# Fitting an antibody to a charged surface on an ABM domain

How can an antibody grip a surface crowded with charges that water already serves well? This site, on an ABM domain-containing protein from Actinomycetota, mixes an acidic loop with charged helices and small nonpolar patches. Burying a charge costs it water, so the binder must offer a replacement partner. All structures and outcomes here are computed, and none is measured.

Target: MDTIGFIAPLLPGKTETDRVAMTSCWRGERKEAYERSRRRLGITREAVFIQPTPNGDVAVVYWEADDVGAALKGMAASDDPFDEWFRDHVREVHGVNLEDGFPPPEQVMDFRAS

Starting antibody Fv: VH: EVQLVESGGGLVQPGGSLRLSCAASGFTFSDHHIHWVRQAPGKGLEWVASILAKADYTSYADSVKGRFTISADTSKNTAYLQMNSLRAEDTAVYYCARLRDRKNKEDKDYGQYFLYWGQGTLVTVSS VL: DIQMTQSPSSLSASVGDRVTITCRASQSIDNYLAWYQQKPGKAPKLLIYSASTLQSGVPSRFSGSRSGTDFTLTISSLQPEDFATYYCQQTYSVPRTFGQGTKVEIK

Predicted structure:
């Protein structure tokens, strides 16, 4: 099972936009499209936290996936309508283009109780 | 002017292989998904596969997964569909297609609408 | 996969008639639906996208509408050049799926 954790700083004034969007995916109007996208990408768990910091809010993202590399590639490249919306959303709230990718985080520990 | 031109169709025996080409022009080839859509004689349309060349991102219909491989050569602005282990039910006209562009970044219509199509190339799988 | 059920499978109508073709999605697809026209020996031609938006260059006698998961293509006054097969397509998710087609014949 592959895992990845990363951060995505939020642009000033965009925290509520991101919270509303993520809630719409989890238990709102985008739920069905979101779940279909994540199954297709092989993402088996996605958790998103918003962490306040002195320099602004940061989204903290954690995945479990069948293949993290393939999931990242698909999220960056798929023409599925949800994935295109999601890339636009990321551009709006984080100021980055998912199409360009990002340096992968280094995993330095992985403890599992079971 | 966006143009897509298919070639490589023909008669092949079951179990055989064939490679289709889709030559593209009039747009930045590597920036757009290129799709294959097929139509069996007298039947409807079926999406087959797609590629985004700049990301080497491919997608396949379940009916062809494991047997067909889509690829691209950006120096030739050409997409390819390598068809292996062909079956009679693969007999179809194969179209190369590209999506309609969104008007601008404010356009929130994320639909995948095939605006540009080639002329099609016939593949016949028969003993 | 999302199934698109199109009806009728064929119809005959006279020039000037109002023609209605329906397409039902097996689940909600929002407005992510296209209509295509295909004449014999030719590639499909996009008529309508986003359920109701007319593609540039398509005559205004064509229109599309949505009620829940039911989608309708209407030709308000059928013309001789409208002899063709019409397909709906959902564009909500991969795999992209098409209806089975409706053949329209002019009496």
């Amino acid at each position: 099972m592959d895992t990845i954790g990363f951060i995505a700083p939020l642009l000033p004034g965009k925290t509520e936009t991101d919270r509303v969007a993520m809630t719409s995916c989890w238990r709102g109007e985008r739920k069905e499209a979101y779940e279909r996208s994540r199954r297709r990408l092989g993402i088996t768990r996605e958790a998103v936290f918003i962490q306040p910091t002195p320099n602004g809010d940061v989204a903290v993202v954690y995945w479990e996936a069948d293949d993290v590399g393939a999931a990242l590639k698909g999220m960056a490249a798929s023409d599925d309508p949800f994935d295109e919306w999601f890339r636009d959303h990321v551009r709006e709230v984080h100021g980055v283009n998912l199409e360009d990718g990002f340096p992968p985080p280094e995993q330095v520990m992985d403890f599992r109780a079971s | 002017e966006v143009q897509l031109v298919e070639s490589g169709g023909g008669l092949v025996q079951p179990g055989g292989s064939l490679r289709l080409s889709c030559a593209a022009s009039g747009f930045t080839f590597s920036d757009h998904h290129i799709h294959w859509v097929r139509q069996a004689p007298g039947k409807g349309l079926e999406w087959v596969a797609s590629i985004l060349a700049k990301a080497d991102y491919t997608s396949y219909a379940d009916s062809v997964k494991g047997r067909f491989t889509i690829s691209a050569d950006t120096s030739k602005n050409t997409a390819y569909l390598q068809m292996n282990s062909l079956r009679a039910e693969d007999t179809a006209v194969y179209y190369c297609a590209r999506l309609r562009d969104r008007k601008n970044k404010e356009d929130k219509d994320y639909g995948q609408y095939f605006l540009y199509w080639g002329q099609g190339t016939l593949v016949t799988v028969s003993s | 996969d999302i199934q698109m059920t199109q009806s009728p499978s064929s119809l005959s109508a006279s020039v000037g008639d109002r023609v209605t073709i329906t397409c039902r999605a097996s689940q909600s697809i929002d407005n992510y639906l296209a209509w295509y026209q295909q004449k014999p020996g030719k590639a499909p031609k996009l008529l309508i996208y986003s359920a109701s938006t007319l593609q540039s260059g398509v005559p205004s006698r064509f229109s599309g509408s949505r009620s829940g998961t039911d989608f309708t293509l209407t030709i308000s006054s059928l013309q001789p050049e409208d002899f063709a097969t019409y397909y709906c397509q959902q564009t909500y998710s991969v795999p992209r799926t098409f209806g089975q087609g409706t053949k329209v014949e002019i009496k």

Numbering is sequential along each chain. Binder residues are marked heavy or light, and the others belong to the target. Each trial is compared with the baseline, the best design so far.

## The acidic patch and its rim

Heavy Lys108 grazes the target's Asp88. What does Lys108Arg do?

Prediction: Binding is expected to stay about level. Arginine brushes Glu92 instead, and light Val94 loses contact with Arg40. Trading one glancing contact for another seems to matter little.

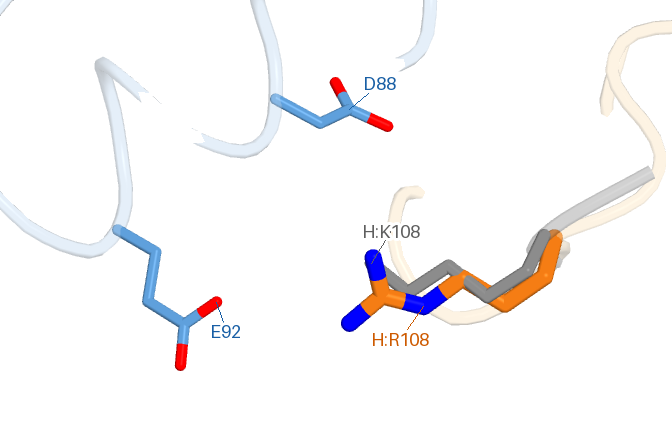
Heavy Lys108Arg near Asp88 and Glu92, with the old side chain gray, the new one orange and target residues blue. These views use one predicted model apiece and draw its polar contacts as dashes; some don't hold up in repeat predictions, and the text doesn't count them.

Heavy His33 hydrogen-bonds to the Ala77 backbone and touches Asp79. Heavy Tyr110 lies against Pro81, Glu84, Trp85 and Asp88, hydrogen-bonding to the last. How does His33Asn/Tyr110Met fare?

Prediction: It is expected to hurt badly. No reliable complex emerges, and neither substitution can be blamed alone.

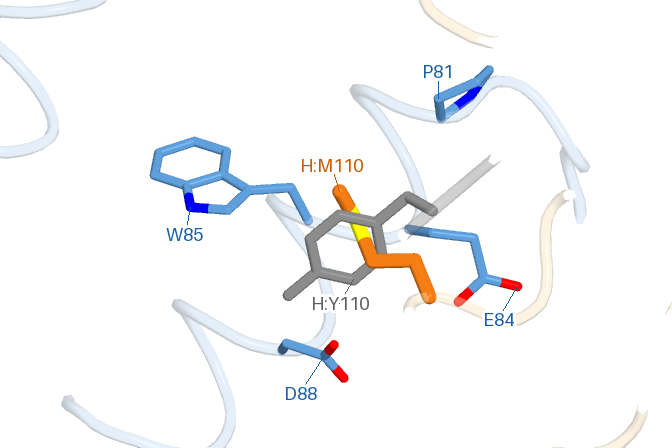
Heavy Tyr110Met with Pro81, Glu84, Trp85 and Asp88.

Heavy Leu52 rests on Ala77, and light Arg96 forms a salt bridge with Asp79. What follows from Leu52Ile/Arg96Lys?

Prediction: The pair is predicted to diminish binding. Lysine keeps the bridge, but isoleucine hardly reaches Ala77, and heavy Lys105 approaches the similarly charged Arg91. Looser packing and repulsion may both contribute.

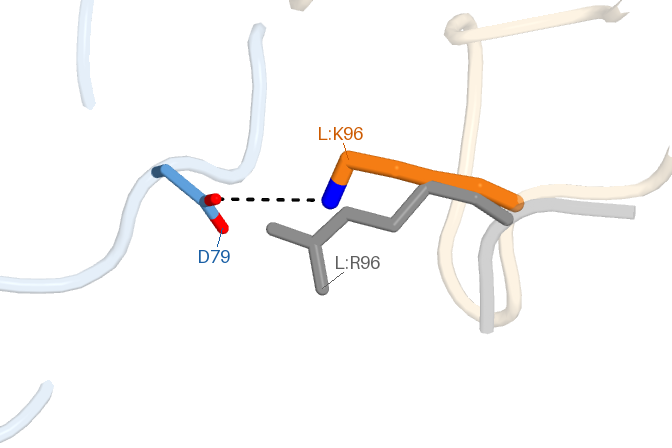
Light Arg96Lys beside Asp79.

Heavy Gln112 hydrogen-bonds to the Asp79 backbone and touches Asp79 and Pro81. Light Val94 leans on Arg40 and bonds through its backbone to Asp80. What about Gln112Asn/Val94Thr?

Prediction: Together they are predicted to boost binding, and they enter the baseline. Asparagine keeps the backbone bond, while threonine hydrogen-bonds to Arg40. A hydroxyl plausibly suits that charged neighbor better than a methyl does, though neither substitution is tested alone.

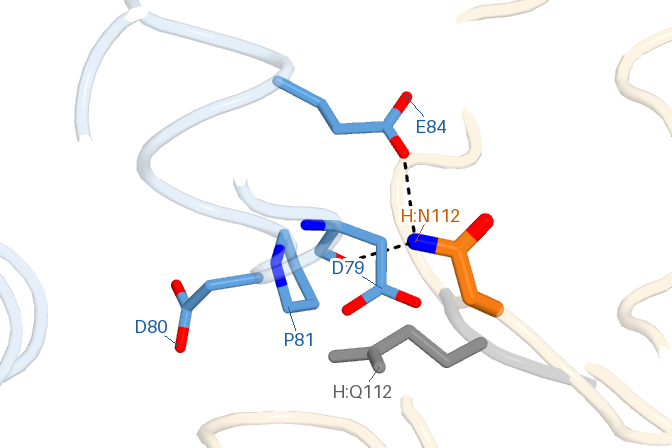
Heavy Gln112Asn with Asp79, Asp80, Pro81 and Glu84.

## CDR-H2 and the Lys73 helix

The backbone of heavy Asp56 hydrogen-bonds to Lys73. How does Asp56Trp change things?

Prediction: This is expected to hurt. Tryptophan only skims Lys73, and a salt bridge from heavy Arg102 to Glu84 disappears. The bulky, uncharged ring may suit the lysine's surroundings less well.

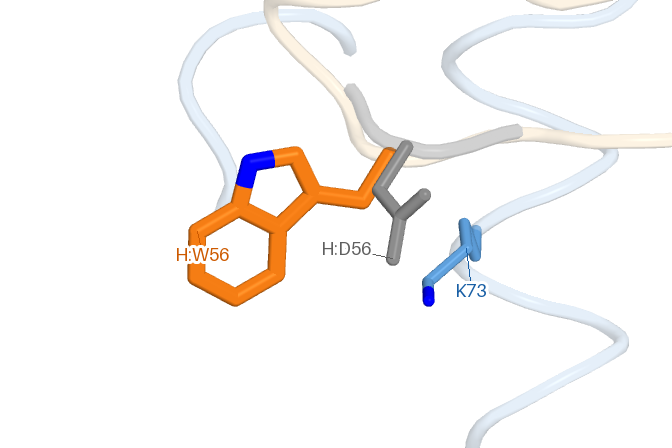
Heavy Asp56Trp beside Lys73.

Heavy Tyr57 covers Lys73, Gly74, Ala77 and Ser78. What happens with Tyr57Ala?

Prediction: Binding is predicted to diminish sharply, with no dependable docking. Small target residues probably leave a flat patch that a ring can cover and a methyl cannot.

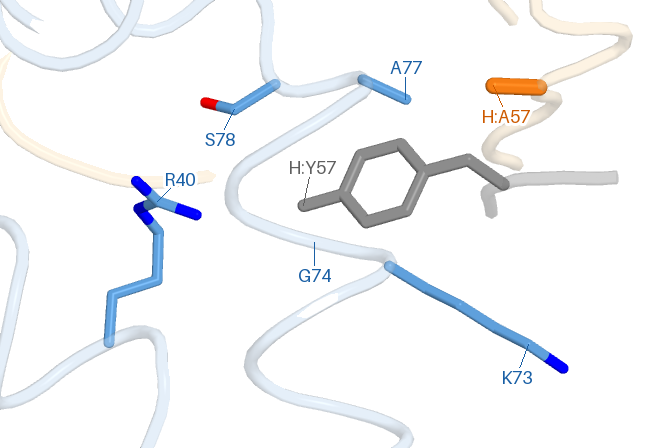
Heavy Tyr57Ala with Arg40, Lys73, Gly74, Ala77 and Ser78.

## CDR-H3 and the Trp85 helix

Heavy Tyr110 spans the target from Pro81 to Asp88. What is the effect of Tyr110Leu?

Prediction: The substitution is expected to hurt. Leucine finds no lasting contact in this model, so both the packing and the Asp88 hydrogen bond go.

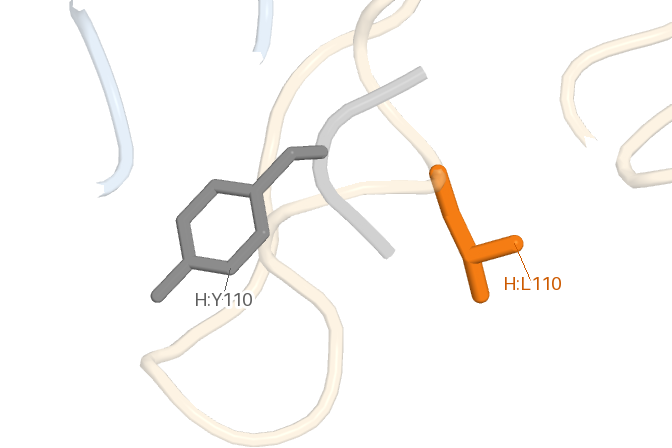
Heavy Tyr110Leu, with the old binder laid onto the new pose and no target residue close enough to draw.

Light Ser28, unlike heavy Tyr110 on its helix, has no stable target contact. What comes of Tyr110Thr/Ser28Asp?

Prediction: The combination is predicted to diminish binding greatly. Threonine holds no contact, and the new aspartate sits near Glu32, where repulsion is likely. Heavy Asn112 gains contact with Pro81, but heavy Arg102 loses Glu84.

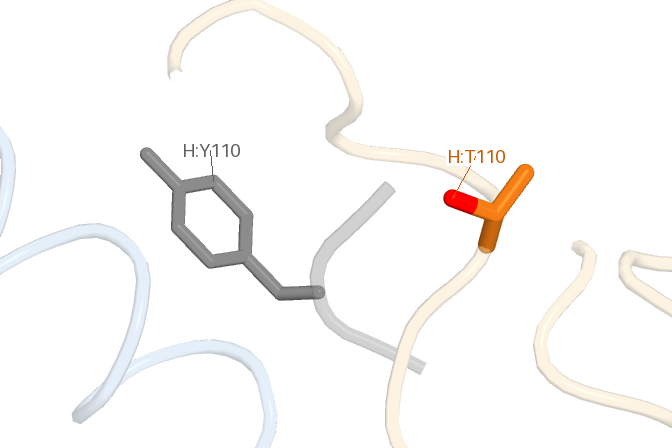
Heavy Tyr110Thr, with the old binder laid onto the new pose and no target residue within drawing range.

## Around Ala77, Asp79 and Pro81

Heavy His35 hydrogen-bonds to Asp79, and heavy Gly111 just brushes Pro81. How does His35Phe/Gly111Met do?

Prediction: It is expected to hurt considerably. Phenylalanine presses on Asp79 but cannot hydrogen-bond to it, and methionine makes no steady contact. Heavy Ser50 picks up Asp79 and light Arg96 meets Pro81, while heavy Leu99, Arg102 and Tyr110 each lose a contact. A nonpolar ring against a carboxylate is a plausible cost, though not isolated here.

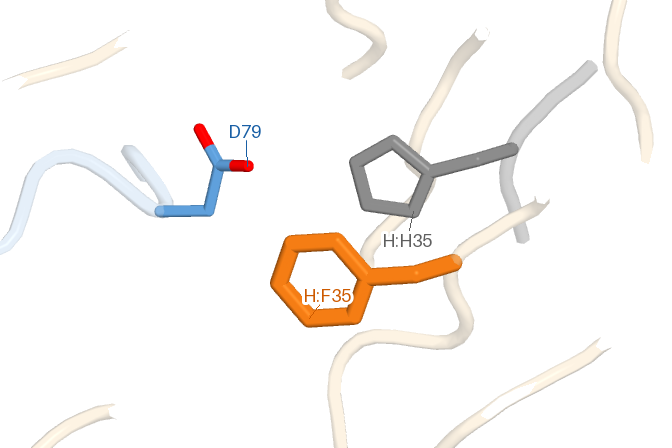
Heavy His35Phe beside Asp79.

Heavy His33 bonds to the Ala77 backbone and touches Ser78 and Asp79, while heavy Asp56 holds Lys73 through its backbone. Where does His33Gln/Asp56Trp lead?

Prediction: Binding is predicted to diminish steeply, and no convincing complex forms. Asp56Trp alone is less damaging, which suggests that replacing the histidine adds to the harm.

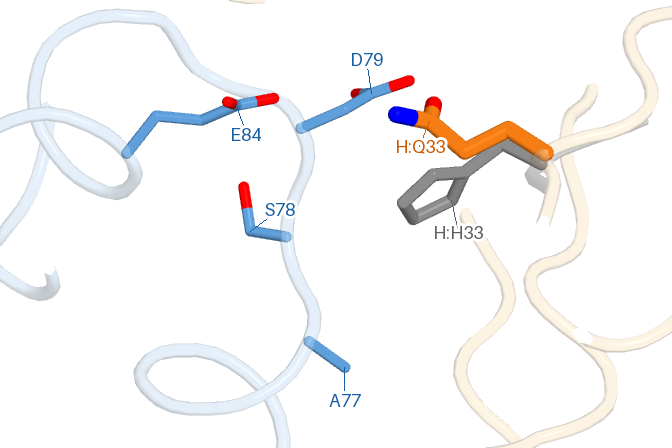
Heavy His33Gln laid onto the earlier design's pose, with Ala77, Ser78, Asp79 and Glu84.

Heavy Leu52 sits against Ala77. What does Leu52Ile do by itself?

Prediction: It is expected to hurt. Isoleucine again only grazes Ala77, although heavy Asn112 now packs against Asp79. Branching nearer the backbone probably puts its bulk in the wrong place.

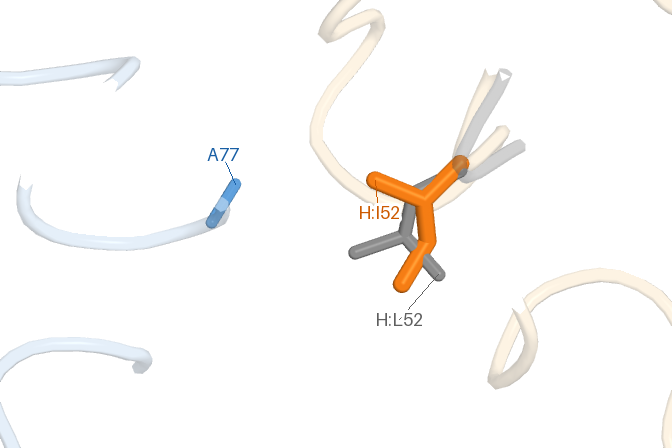
Heavy Leu52Ile beside Ala77.

Heavy Gly111 lies at the edge of Pro81. What about Gly111Asn?

Prediction: This is expected to help, and it joins the baseline. Asparagine has no persistent target contact, so contacts do not explain the gain. An effect on loop shape is possible.

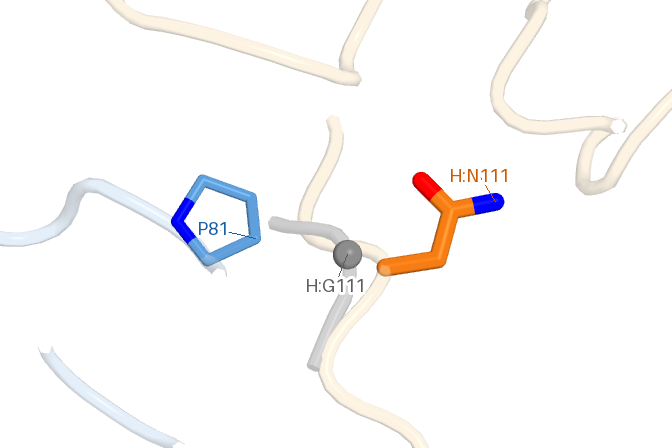
Heavy Gly111Asn near Pro81.

Heavy Tyr57 lies across the patch from Lys73 to Ser78. How does Tyr57Lys fare?

Prediction: It is predicted to diminish binding severely, leaving no trustworthy pose. Like alanine, lysine lacks a broad flat face, and its charge may also repel Lys73.

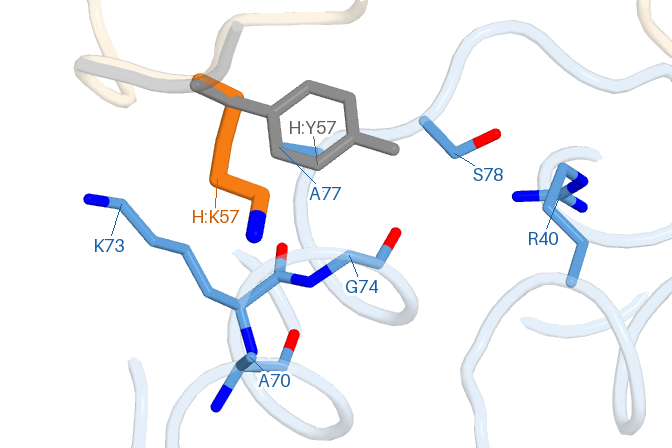
Heavy Tyr57Lys laid onto the earlier design's pose, with Arg40, Ala70, Lys73, Gly74, Ala77 and Ser78.

Light Arg96 engages both the carboxylate and the backbone of Asp79. What happens with Arg96Lys alone?

Prediction: The swap is expected to hurt greatly. The salt bridge survives, but the backbone bond goes. Light Thr94 loses its Arg40 bond and Asp80 packing, and heavy Arg102 loses Glu84. Arginine's forked tip probably offers a geometry that charge alone cannot replace.

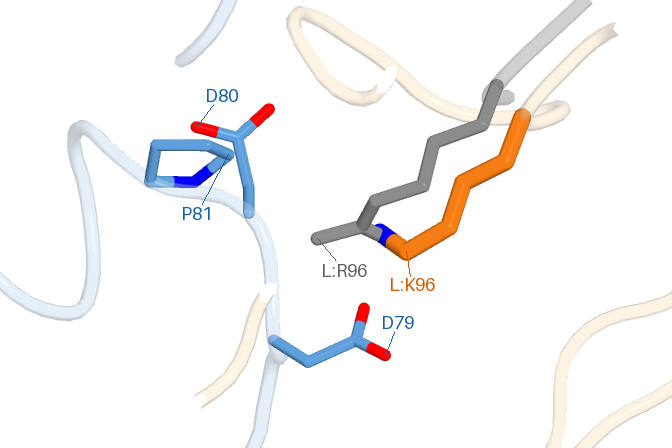
Light Arg96Lys with Asp79, Asp80 and Pro81.

## The face from Pro81 to Asp88

Heavy Tyr110 packs along this face with its hydroxyl bonded to Asp88. What does Tyr110Phe do?

Prediction: Binding is predicted to diminish markedly. Phenylalanine touches only Glu84. Heavy Arg102 loses Glu84, light Tyr32 leaves Pro81, and light Ser93 loses its bond to Arg36. The hydroxyl may help seat the ring.

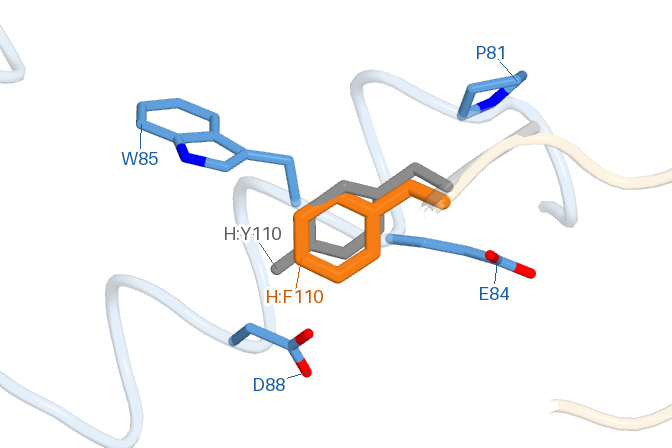
Heavy Tyr110Phe with Pro81, Glu84, Trp85 and Asp88.

Heavy Tyr110 makes those same contacts, with heavy Asn111 beside it. How does Tyr110Leu fare on this baseline?

Prediction: Binding is expected to change little, and the baseline stays. Leucine now rests on Glu84 and Trp85. The neighboring asparagine may help it settle there, so the Asp88 bond is apparently not always required.

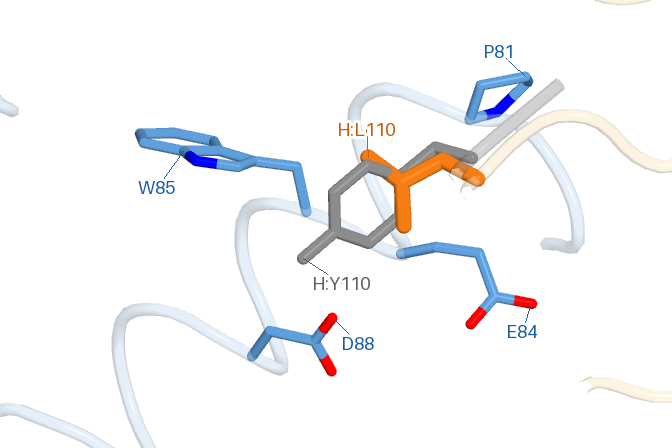
Heavy Tyr110Leu with Pro81, Glu84, Trp85 and Asp88.

Light Ser93 hydrogen-bonds to Arg36, and heavy Tyr110 to Asp88. What follows from Tyr110Phe/Ser93Ala?

Prediction: Removing both hydroxyls is expected to hurt badly. Phenylalanine packs against Glu84, Trp85 and Asp88, and alanine against Arg36, but neither hydrogen-bonds. Heavy Arg102 loses Glu84, and light Thr94 its Arg40 bond and Asp80 packing. Tyr110Phe alone also does badly, leaving alanine's share unclear.

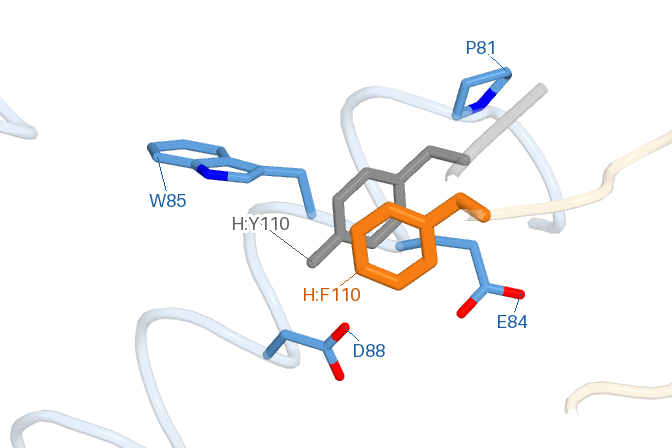
Heavy Tyr110Phe alongside Pro81, Glu84, Trp85 and Asp88.

## The whole interface

The best design carries heavy Gly111Asn/Gln112Asn and light Val94Thr. It is predicted to bind far better than the start, with moderate confidence in the modelled interface.

Final design: VH: EVQLVESGGGLVQPGGSLRLSCAASGFTFSDHHIHWVRQAPGKGLEWVASILAKADYTSYADSVKGRFTISADTSKNTAYLQMNSLRAEDTAVYYCARLRDRKNKEDKDYNNYFLYWGQGTLVTVSS VL: DIQMTQSPSSLSASVGDRVTITCRASQSIDNYLAWYQQKPGKAPKLLIYSASTLQSGVPSRFSGSRSGTDFTLTISSLQPEDFATYYCQQTYSTPRTFGQGTKVEIK

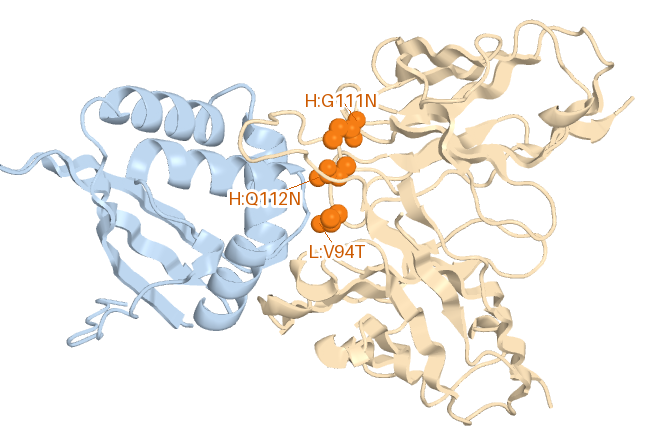
The final complex, with the target pale blue, the binder pale orange and side chains that differ from the start as orange spheres.

What does this target want? The predictions favor polar partners around Asp79, notably light Arg96 and heavy His35, with heavy His33 bonding to the Ala77 backbone. They favor heavy Tyr57 and Leu52 over the small residues near Ala77, and heavy Asp56 beside Lys73. On the acidic helix, heavy Arg102 bridges Glu84 and Asp88, and tyrosine is the most dependable choice at heavy 110, where leucine is tolerated only in the Asn111 design.

Small polar side chains are favored at heavy 111 and, as a pair, at heavy 112 and light 94. The predictions argue against lysine at light 96, isoleucine at heavy 52, tryptophan at heavy 56, phenylalanine at heavy 110 and loss of the ring at heavy 57. More tentatively, they discourage a nonpolar ring against Asp79 or an added acid near Glu32.